The target is the N(2)-fixation sustaining protein CowN from Cyanophyceae: MSQQNINRYISFEGTDCEEKSCRIIDYIKQYIENPPHPSRWSNYFRDKLESSLALGQDELFVVCSQMNNVRSLFREYKNTEALNLLEQVEEDCC

The starting nanobody, numbered sequentially along its chain: EVQLVESGGGTVQPGGSLRLSCEVSGTIISRYISGWDRQAPGKQRELVATISTNGSTEYADSVKGRFAISRDKDKNTVYLEMNNLKPEDTAVYYCDVLFDPSLFSEGEISWGQGTQVTVSS

Folding the sequences together gives this model.
């Protein structure tokens, strides 16, 4: 197994920060596109997410730099699955 | 110190219109996401309209097509135009601003004192 494959394997199962952060971004996008009710946080991310990605910031950077705001969004929509995932990313990846 | 003062509430008949105003002092409103919440007696507060720094708007389903949020940066004021009012719109209406989180470590919401809107036949 090449060193590159070993590094991907190690990150794939235990603390795959890139995959987890992408899943968090997917949750945010769902709330931007189809908010169940109006939210200052979904409206904030509607503006902010596009500009952050346009600046070349990757998903993990966006999630870590916006952690409390993402938490507020997920709490407002009561998404416990997303909140649990966010906590994993905060603990392991930020 | 940021202060928000709501005005323009009152009593109207069903089908009537009101325009609420929220004057903001102590800061520049263009840096904030603004919104209007309402709270009827015995109900939880609900966000009815919000406007982002770029002008994007969101509305509660119950007010879509009847309410319009806007702001005037020169007057540092946020507005809520309310048309075709219904008895279920009766509530205290609160203006709010959410500070841009990129300027602070996390977003904080400031609230006004509220203005009463009563829709009665």

All structures and outcomes here are computed predictions, and none has been tested by experiment.

The binder's Gly107, in CDR3, only grazes the target's Trp41 and Asn69. What does G107I do?

Prediction: The candidate underperforms in silico against the starting design, which remains the baseline. It has no reliable pose, so contacts cannot explain why; possibly the loop needs glycine's small size or flexibility.

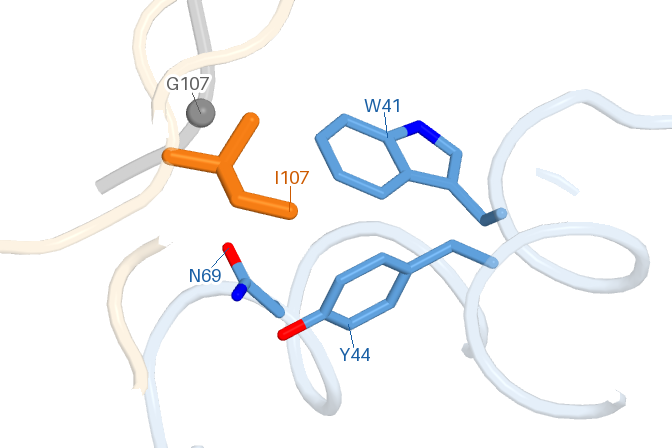
G107I, with the old residue in gray, the new one in orange and target residues Trp41, Tyr44 and Asn69 in blue. The close-ups each come from a single predicted structure, whose polar contacts are dashed; the text follows the consensus of the predictions, so the two can differ.

Tyr59, in the binder's CDR2, lightly touches the target's Pro38. How does Y59D fare?

Prediction: The modelled interaction gets weaker, and the binder's placement becomes uncertain. With so little target contact, the tyrosine may matter mainly to the nanobody's own structure.

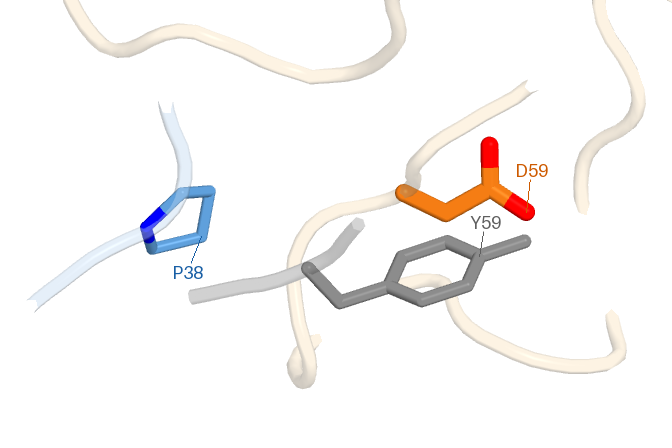
Y59D beside the target's Pro38.

What if the same tyrosine near the target's Pro38 becomes small and neutral, through Y59S?

Prediction: This is also computed to be unfavorable, again without a dependable pose. Aspartate's charge is therefore unlikely to be the whole explanation.

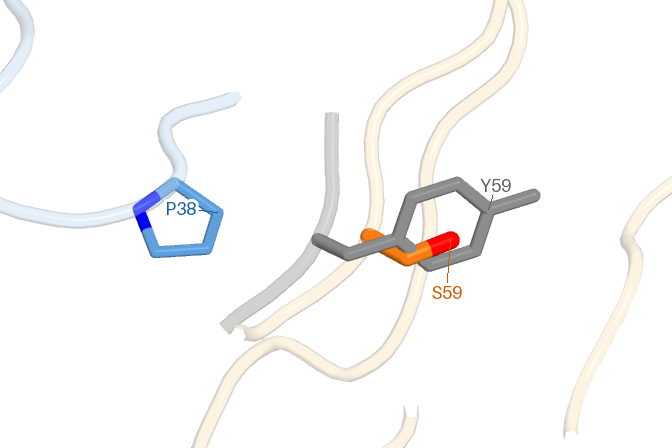
Y59S beside the target's Pro38.

The binder's Thr53 brushes the target's Asp47, as Gly107 does Trp41 and Asn69. What follows from T53S+G107A?

Prediction: The pair underperforms in silico and cannot be placed reliably. That fits a need for glycine at 107, although the two edits cannot be separated.

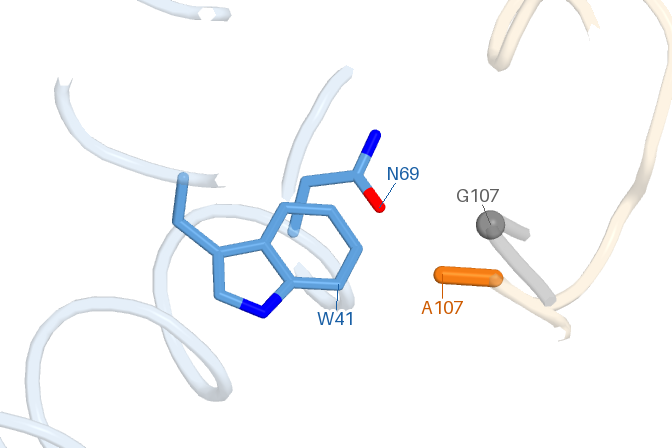
G107A, overlaid on the baseline pose, with the target's Trp41 and Asn69.

In CDR2, Asn54 rests against the target's Asp47, and Tyr59 skims its Pro38. How does N54D+Y59F compare?

Prediction: The modelled interaction weakens, leaving no trustworthy pose. The new carboxylate may repel Asp47, or the tyrosine hydroxyl may be missed.

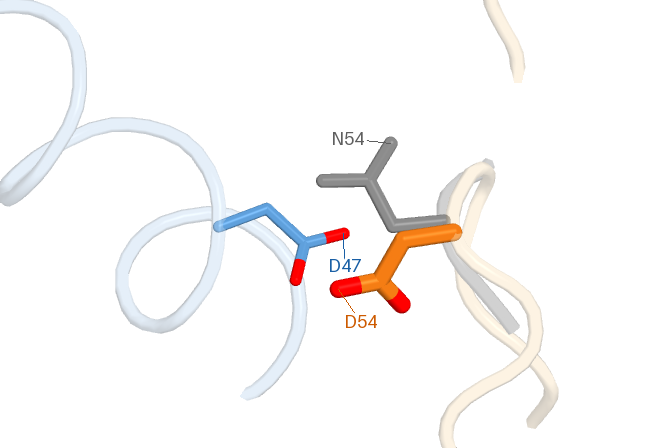
N54D, overlaid on the baseline pose, with the target's Asp47.

The binder's Thr53 makes only glancing contact with the target's Asp47. What does T53A do?

Prediction: It outperforms the starting design in silico and becomes the baseline. Ala53 still hardly meets Asp47, but the binder's Glu58 gains a hydrogen bond to the target's Asn43 backbone, while CDR3 loses packing against Trp41 and Asn69. The benefit may be indirect, with a smaller side chain letting CDR2 settle.

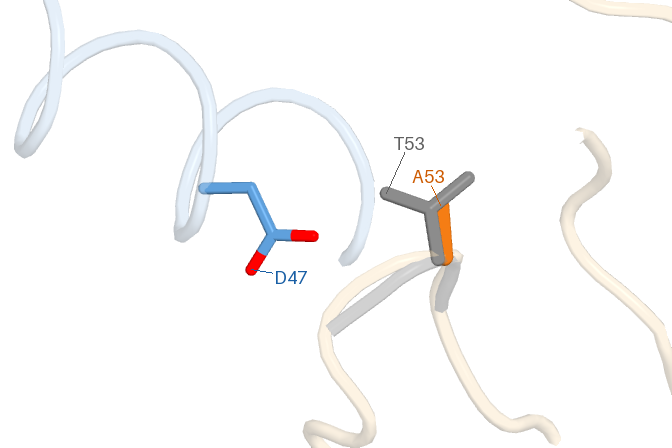
T53A beside the target's Asp47.

The binder's Ser56 hydrogen-bonds to the target's Asn43 and Asp47. Nearby Glu58 lies against the target's Pro38, hydrogen-bonds to Ser39, Ser42 and Asn43, and forms a salt bridge with Arg46. What comes of S56A+E58K?

Prediction: The modelled interaction gets much weaker, and no credible pose emerges. Alanine lacks the hydroxyl, and lysine brings positive charge toward Arg46; either could contribute.

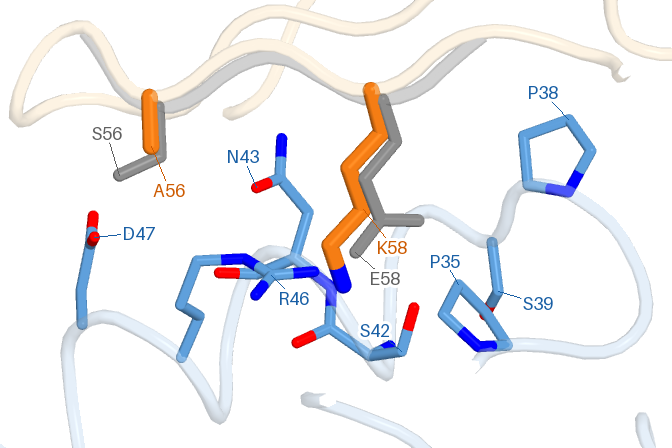
S56A+E58K, overlaid on the baseline pose, with target residues including Ser42, Asn43, Arg46 and Asp47.

The binder's Asn54 meets the target's Asp47 through packing and a backbone hydrogen bond, while Glu58 holds the polar network just described. How does N54S+E58I perform?

Prediction: It is computed to be unfavorable. Ser54 hydrogen-bonds to Asp47, but Ile58 keeps only packing against the target's Pro38 and Asn43. The lost polar bonds are a plausible cause, though the edits come together.

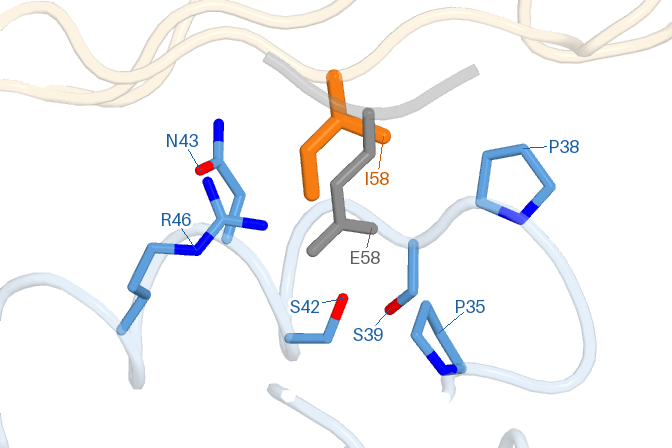
E58I with target residues including Pro38, Ser42, Asn43 and Arg46.

Ile33, in CDR1, sits against the target's Arg40 and Tyr44, while CDR3's Leu98 has no consistent partner in this baseline. What does I33L+L98F change?

Prediction: The modelled interaction is about the same, and the baseline stays. Leu33 adds contact with the target's Asn43, and Phe98 reaches its Arg40 and Trp41. Extra contact evidently need not mean a better fit.

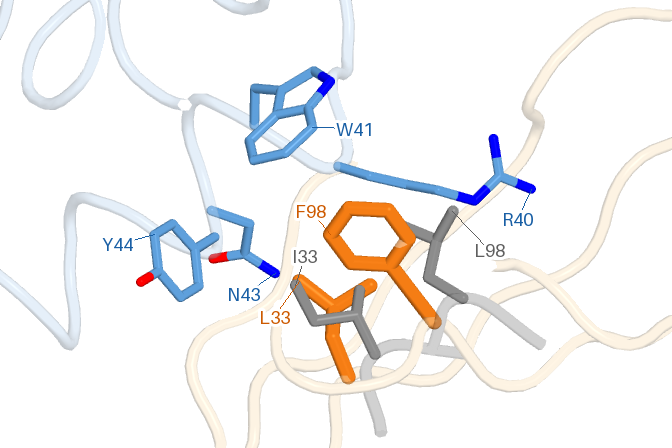
I33L+L98F with the target's Arg40, Trp41, Asn43 and Tyr44.

What if the binder's Ile33, against the target's Arg40 and Tyr44, is shortened by I33V?

Prediction: The modelled interaction gets stronger, and I33V joins T53A in the baseline. Val33 keeps both partners and adds Asn43. The binder's Ser52, Asp96 and Leu98 gain packing, while Pro101 loses some and Glu58 gives up its Asn43 hydrogen bond. Since leucine also reaches Asn43, valine's smaller size may be what helps, letting its neighbors approach.

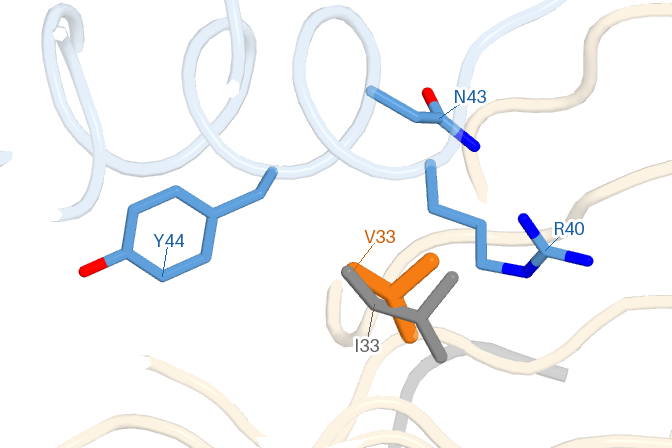
I33V with the target's Arg40, Asn43 and Tyr44.

The binder's Asn54 now bonds to the target's Asp47 through both backbone and side chain, and Leu98 leans on its Arg40 and Trp41. What is the effect of N54G+L98I?

Prediction: The candidate underperforms badly in silico. Ile98 retains both partners, whereas Gly54 keeps only the backbone bond. A looser CDR2 is one possible cause, and isoleucine's different branching is another.

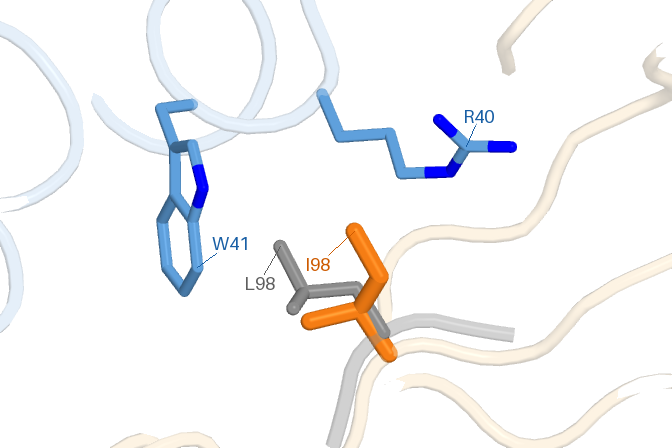
L98I with the target's Arg40 and Trp41.

The binder's Thr50 and Glu106 lie against the target's Asn43 and Asn68, respectively. How does T50P+E106S turn out?

Prediction: It is computed to be strongly unfavorable. Pro50 still meets Asn43, but Ser106 only skims the target, and the binder's Glu58 loses its packing with Asn43. These changes seem modest for such a drop; proline may distort the strand leading into CDR2.

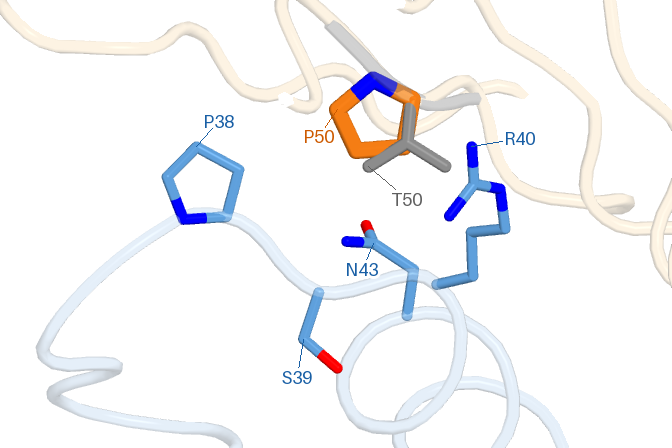
T50P with the target's Pro38, Ser39, Arg40 and Asn43.

The binder's Ser56 now uses just its backbone to hydrogen-bond to the target's Asn43. What does S56T do?

Prediction: The modelled interaction gets weaker. Thr56 keeps that bond and adds packing against the target's Arg46, so the contacts do not explain the loss.

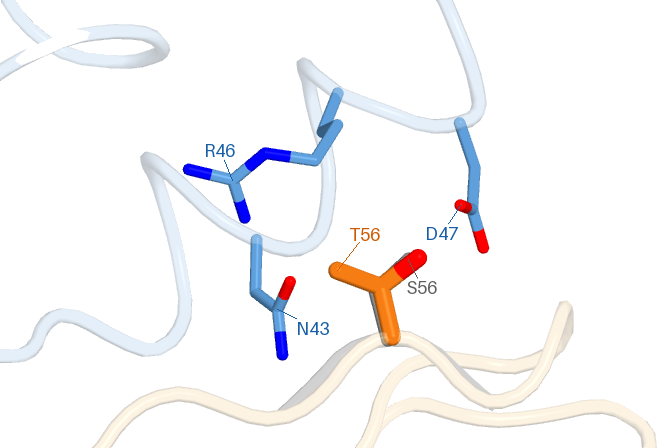
S56T with the target's Asn43, Arg46 and Asp47.

Asp96, in CDR3, presses against the target's Arg40 and forms a salt bridge with it. What happens when D96N removes the charge?

Prediction: The edit is computed to be neutral and is not kept. Asn96 retains the packing and hydrogen-bonds to Arg40. A polar partner may suffice, perhaps because the binder's Asp37 also offers Arg40 a negative charge.

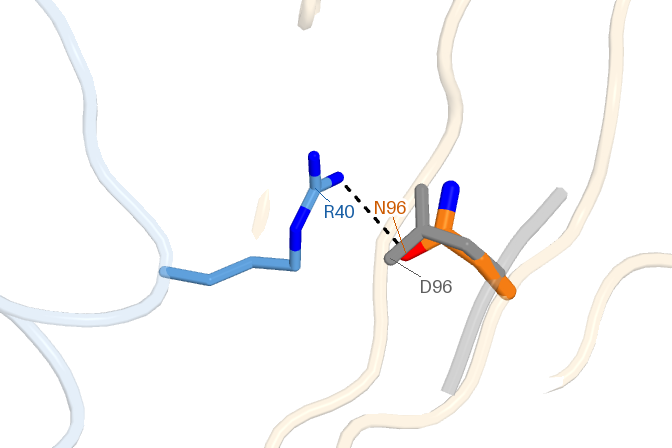
D96N beside the target's Arg40.

Ser52, in CDR2, touches the target's Asn43 and hydrogen-bonds to Asp47. How does S52T fare?

Prediction: It underperforms by a wide margin in silico. Thr52 keeps both partners and contacts appear elsewhere, but the binder's Ala53 loses a backbone hydrogen bond it has in this baseline with Asp47. The added methyl may disturb a closely fitted turn.

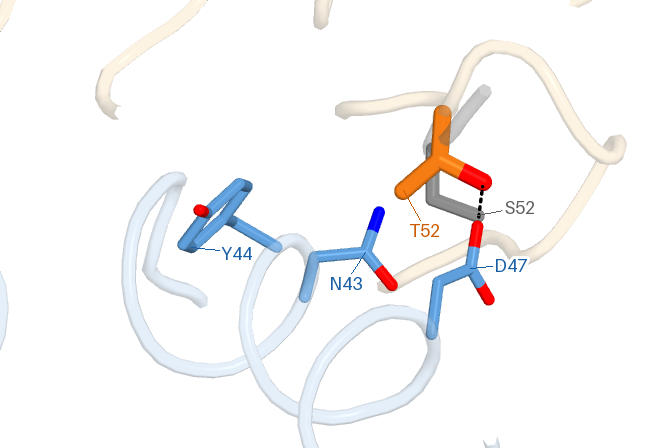
S52T with the target's Asn43, Tyr44 and Asp47.

The binder's Glu58 contacts the target's Pro38 and Asn43, hydrogen-bonds to Ser39 and Ser42, and pairs with Arg46. CDR3's Leu103 has no lasting target contact. What results from E58Q+L103P?

Prediction: The pair is computed to be favorable, and both edits enter the baseline. Gln58 preserves the packing and hydrogen bonds without the salt bridge, and Pro103 grazes the target's Ser65 and Asn68. Charge at 58 thus appears dispensable, and proline may steady CDR3, but neither edit can be credited alone.

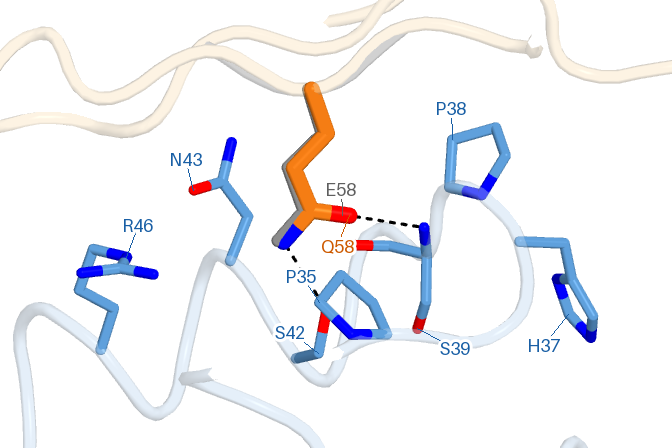
E58Q with target residues including Pro38, Ser39, Ser42, Asn43 and Arg46.

The binder's Ser56 has its backbone bond to the target's Asn43, while CDR3's Asp100 lacks a regular partner. How does S56T+D100Q compare?

Prediction: The modelled interaction gets far weaker. Thr56 again meets the target's Arg46, and Gln100 hydrogen-bonds to its Tyr44 and Asn69, gains that leave the decline unexplained. S56T is unfavorable alone in the earlier model, and D100Q may add to the cost.

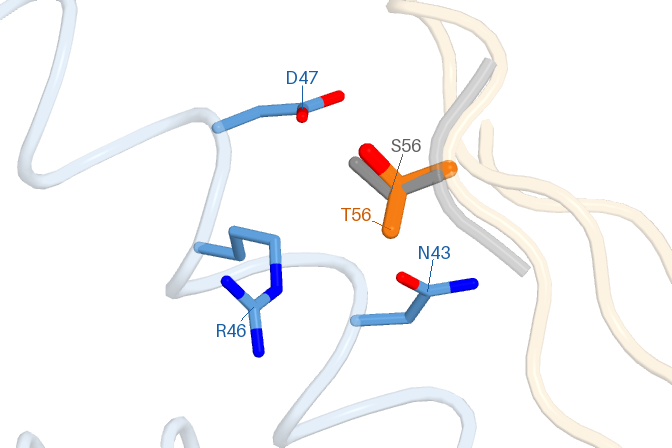
S56T with the target's Asn43, Arg46 and Asp47.

The binder's Asn54 nestles against the target's Asp47, bonding through backbone and side chain. What does N54S do alone?

Prediction: It matches the baseline in silico and is not adopted. Ser54 keeps both kinds of hydrogen bond, which seems sufficient. This points to E58I as the likelier liability in N54S+E58I, although the baseline differs.

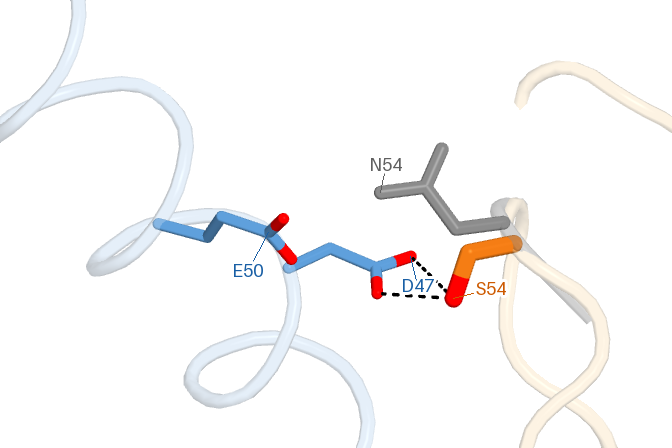
N54S with the target's Asp47 and Glu50.

The binder's Ser52 still touches the target's Asn43 and bonds to Asp47. What does a positive charge do there, in S52K?

Prediction: The candidate underperforms in silico. The pose shifts, Lys52 scarcely reaches Asp47, and the binder's Val33 and Thr50 lose packing, despite new contacts elsewhere. As with threonine, the site probably lacks room for more than serine.

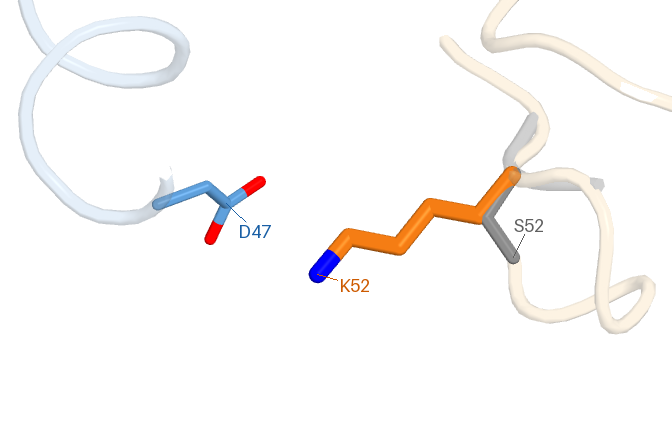
S52K beside the target's Asp47, with the baseline binder overlaid on the new pose.

The best design carries I33V+T53A+E58Q+L103P and far outperforms the start in silico, with a confidently predicted interface: EVQLVESGGGTVQPGGSLRLSCEVSGTIISRYVSGWDRQAPGKQRELVATISANGSTQYADSVKGRFAISRDKDKNTVYLEMNNLKPEDTAVYYCDVLFDPSPFSEGEISWGQGTQVTVSS

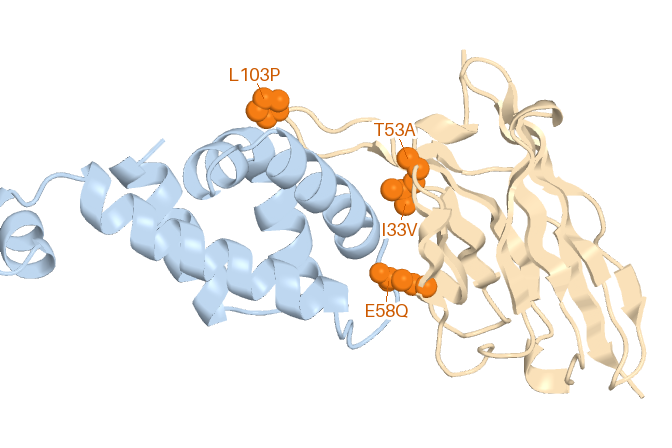
The final complex, with the target in pale blue, the binder in pale orange and side chains that differ from the start as orange spheres.

The predictions favor a binder that surrounds CowN's Arg40 and offers hydrogen bonds along the stretch from Ser39 to Asp47. Around Arg40, the binder's Asp37 and Asp96 supply salt bridges, though asparagine serves at 96, while Val33, Leu47, Leu98 and Ile109 supply nonpolar packing, with compact valine preferred at 33. In CDR2, they favor small residues at Ser52, Ala53 and Ser56, a neutral hydrogen-bond donor at 54 facing the target's Asp47, and glutamine or glutamate at 58 to reach its Ser39 backbone and Ser42.

The predictions argue against enlarging the binder's Ser52 or Ser56 and against replacing Tyr59 or Gly107. On the less certain evidence of paired edits, they also disfavor proline at 50, glycine or aspartate at 54, lysine or isoleucine at 58, and glutamine at 100.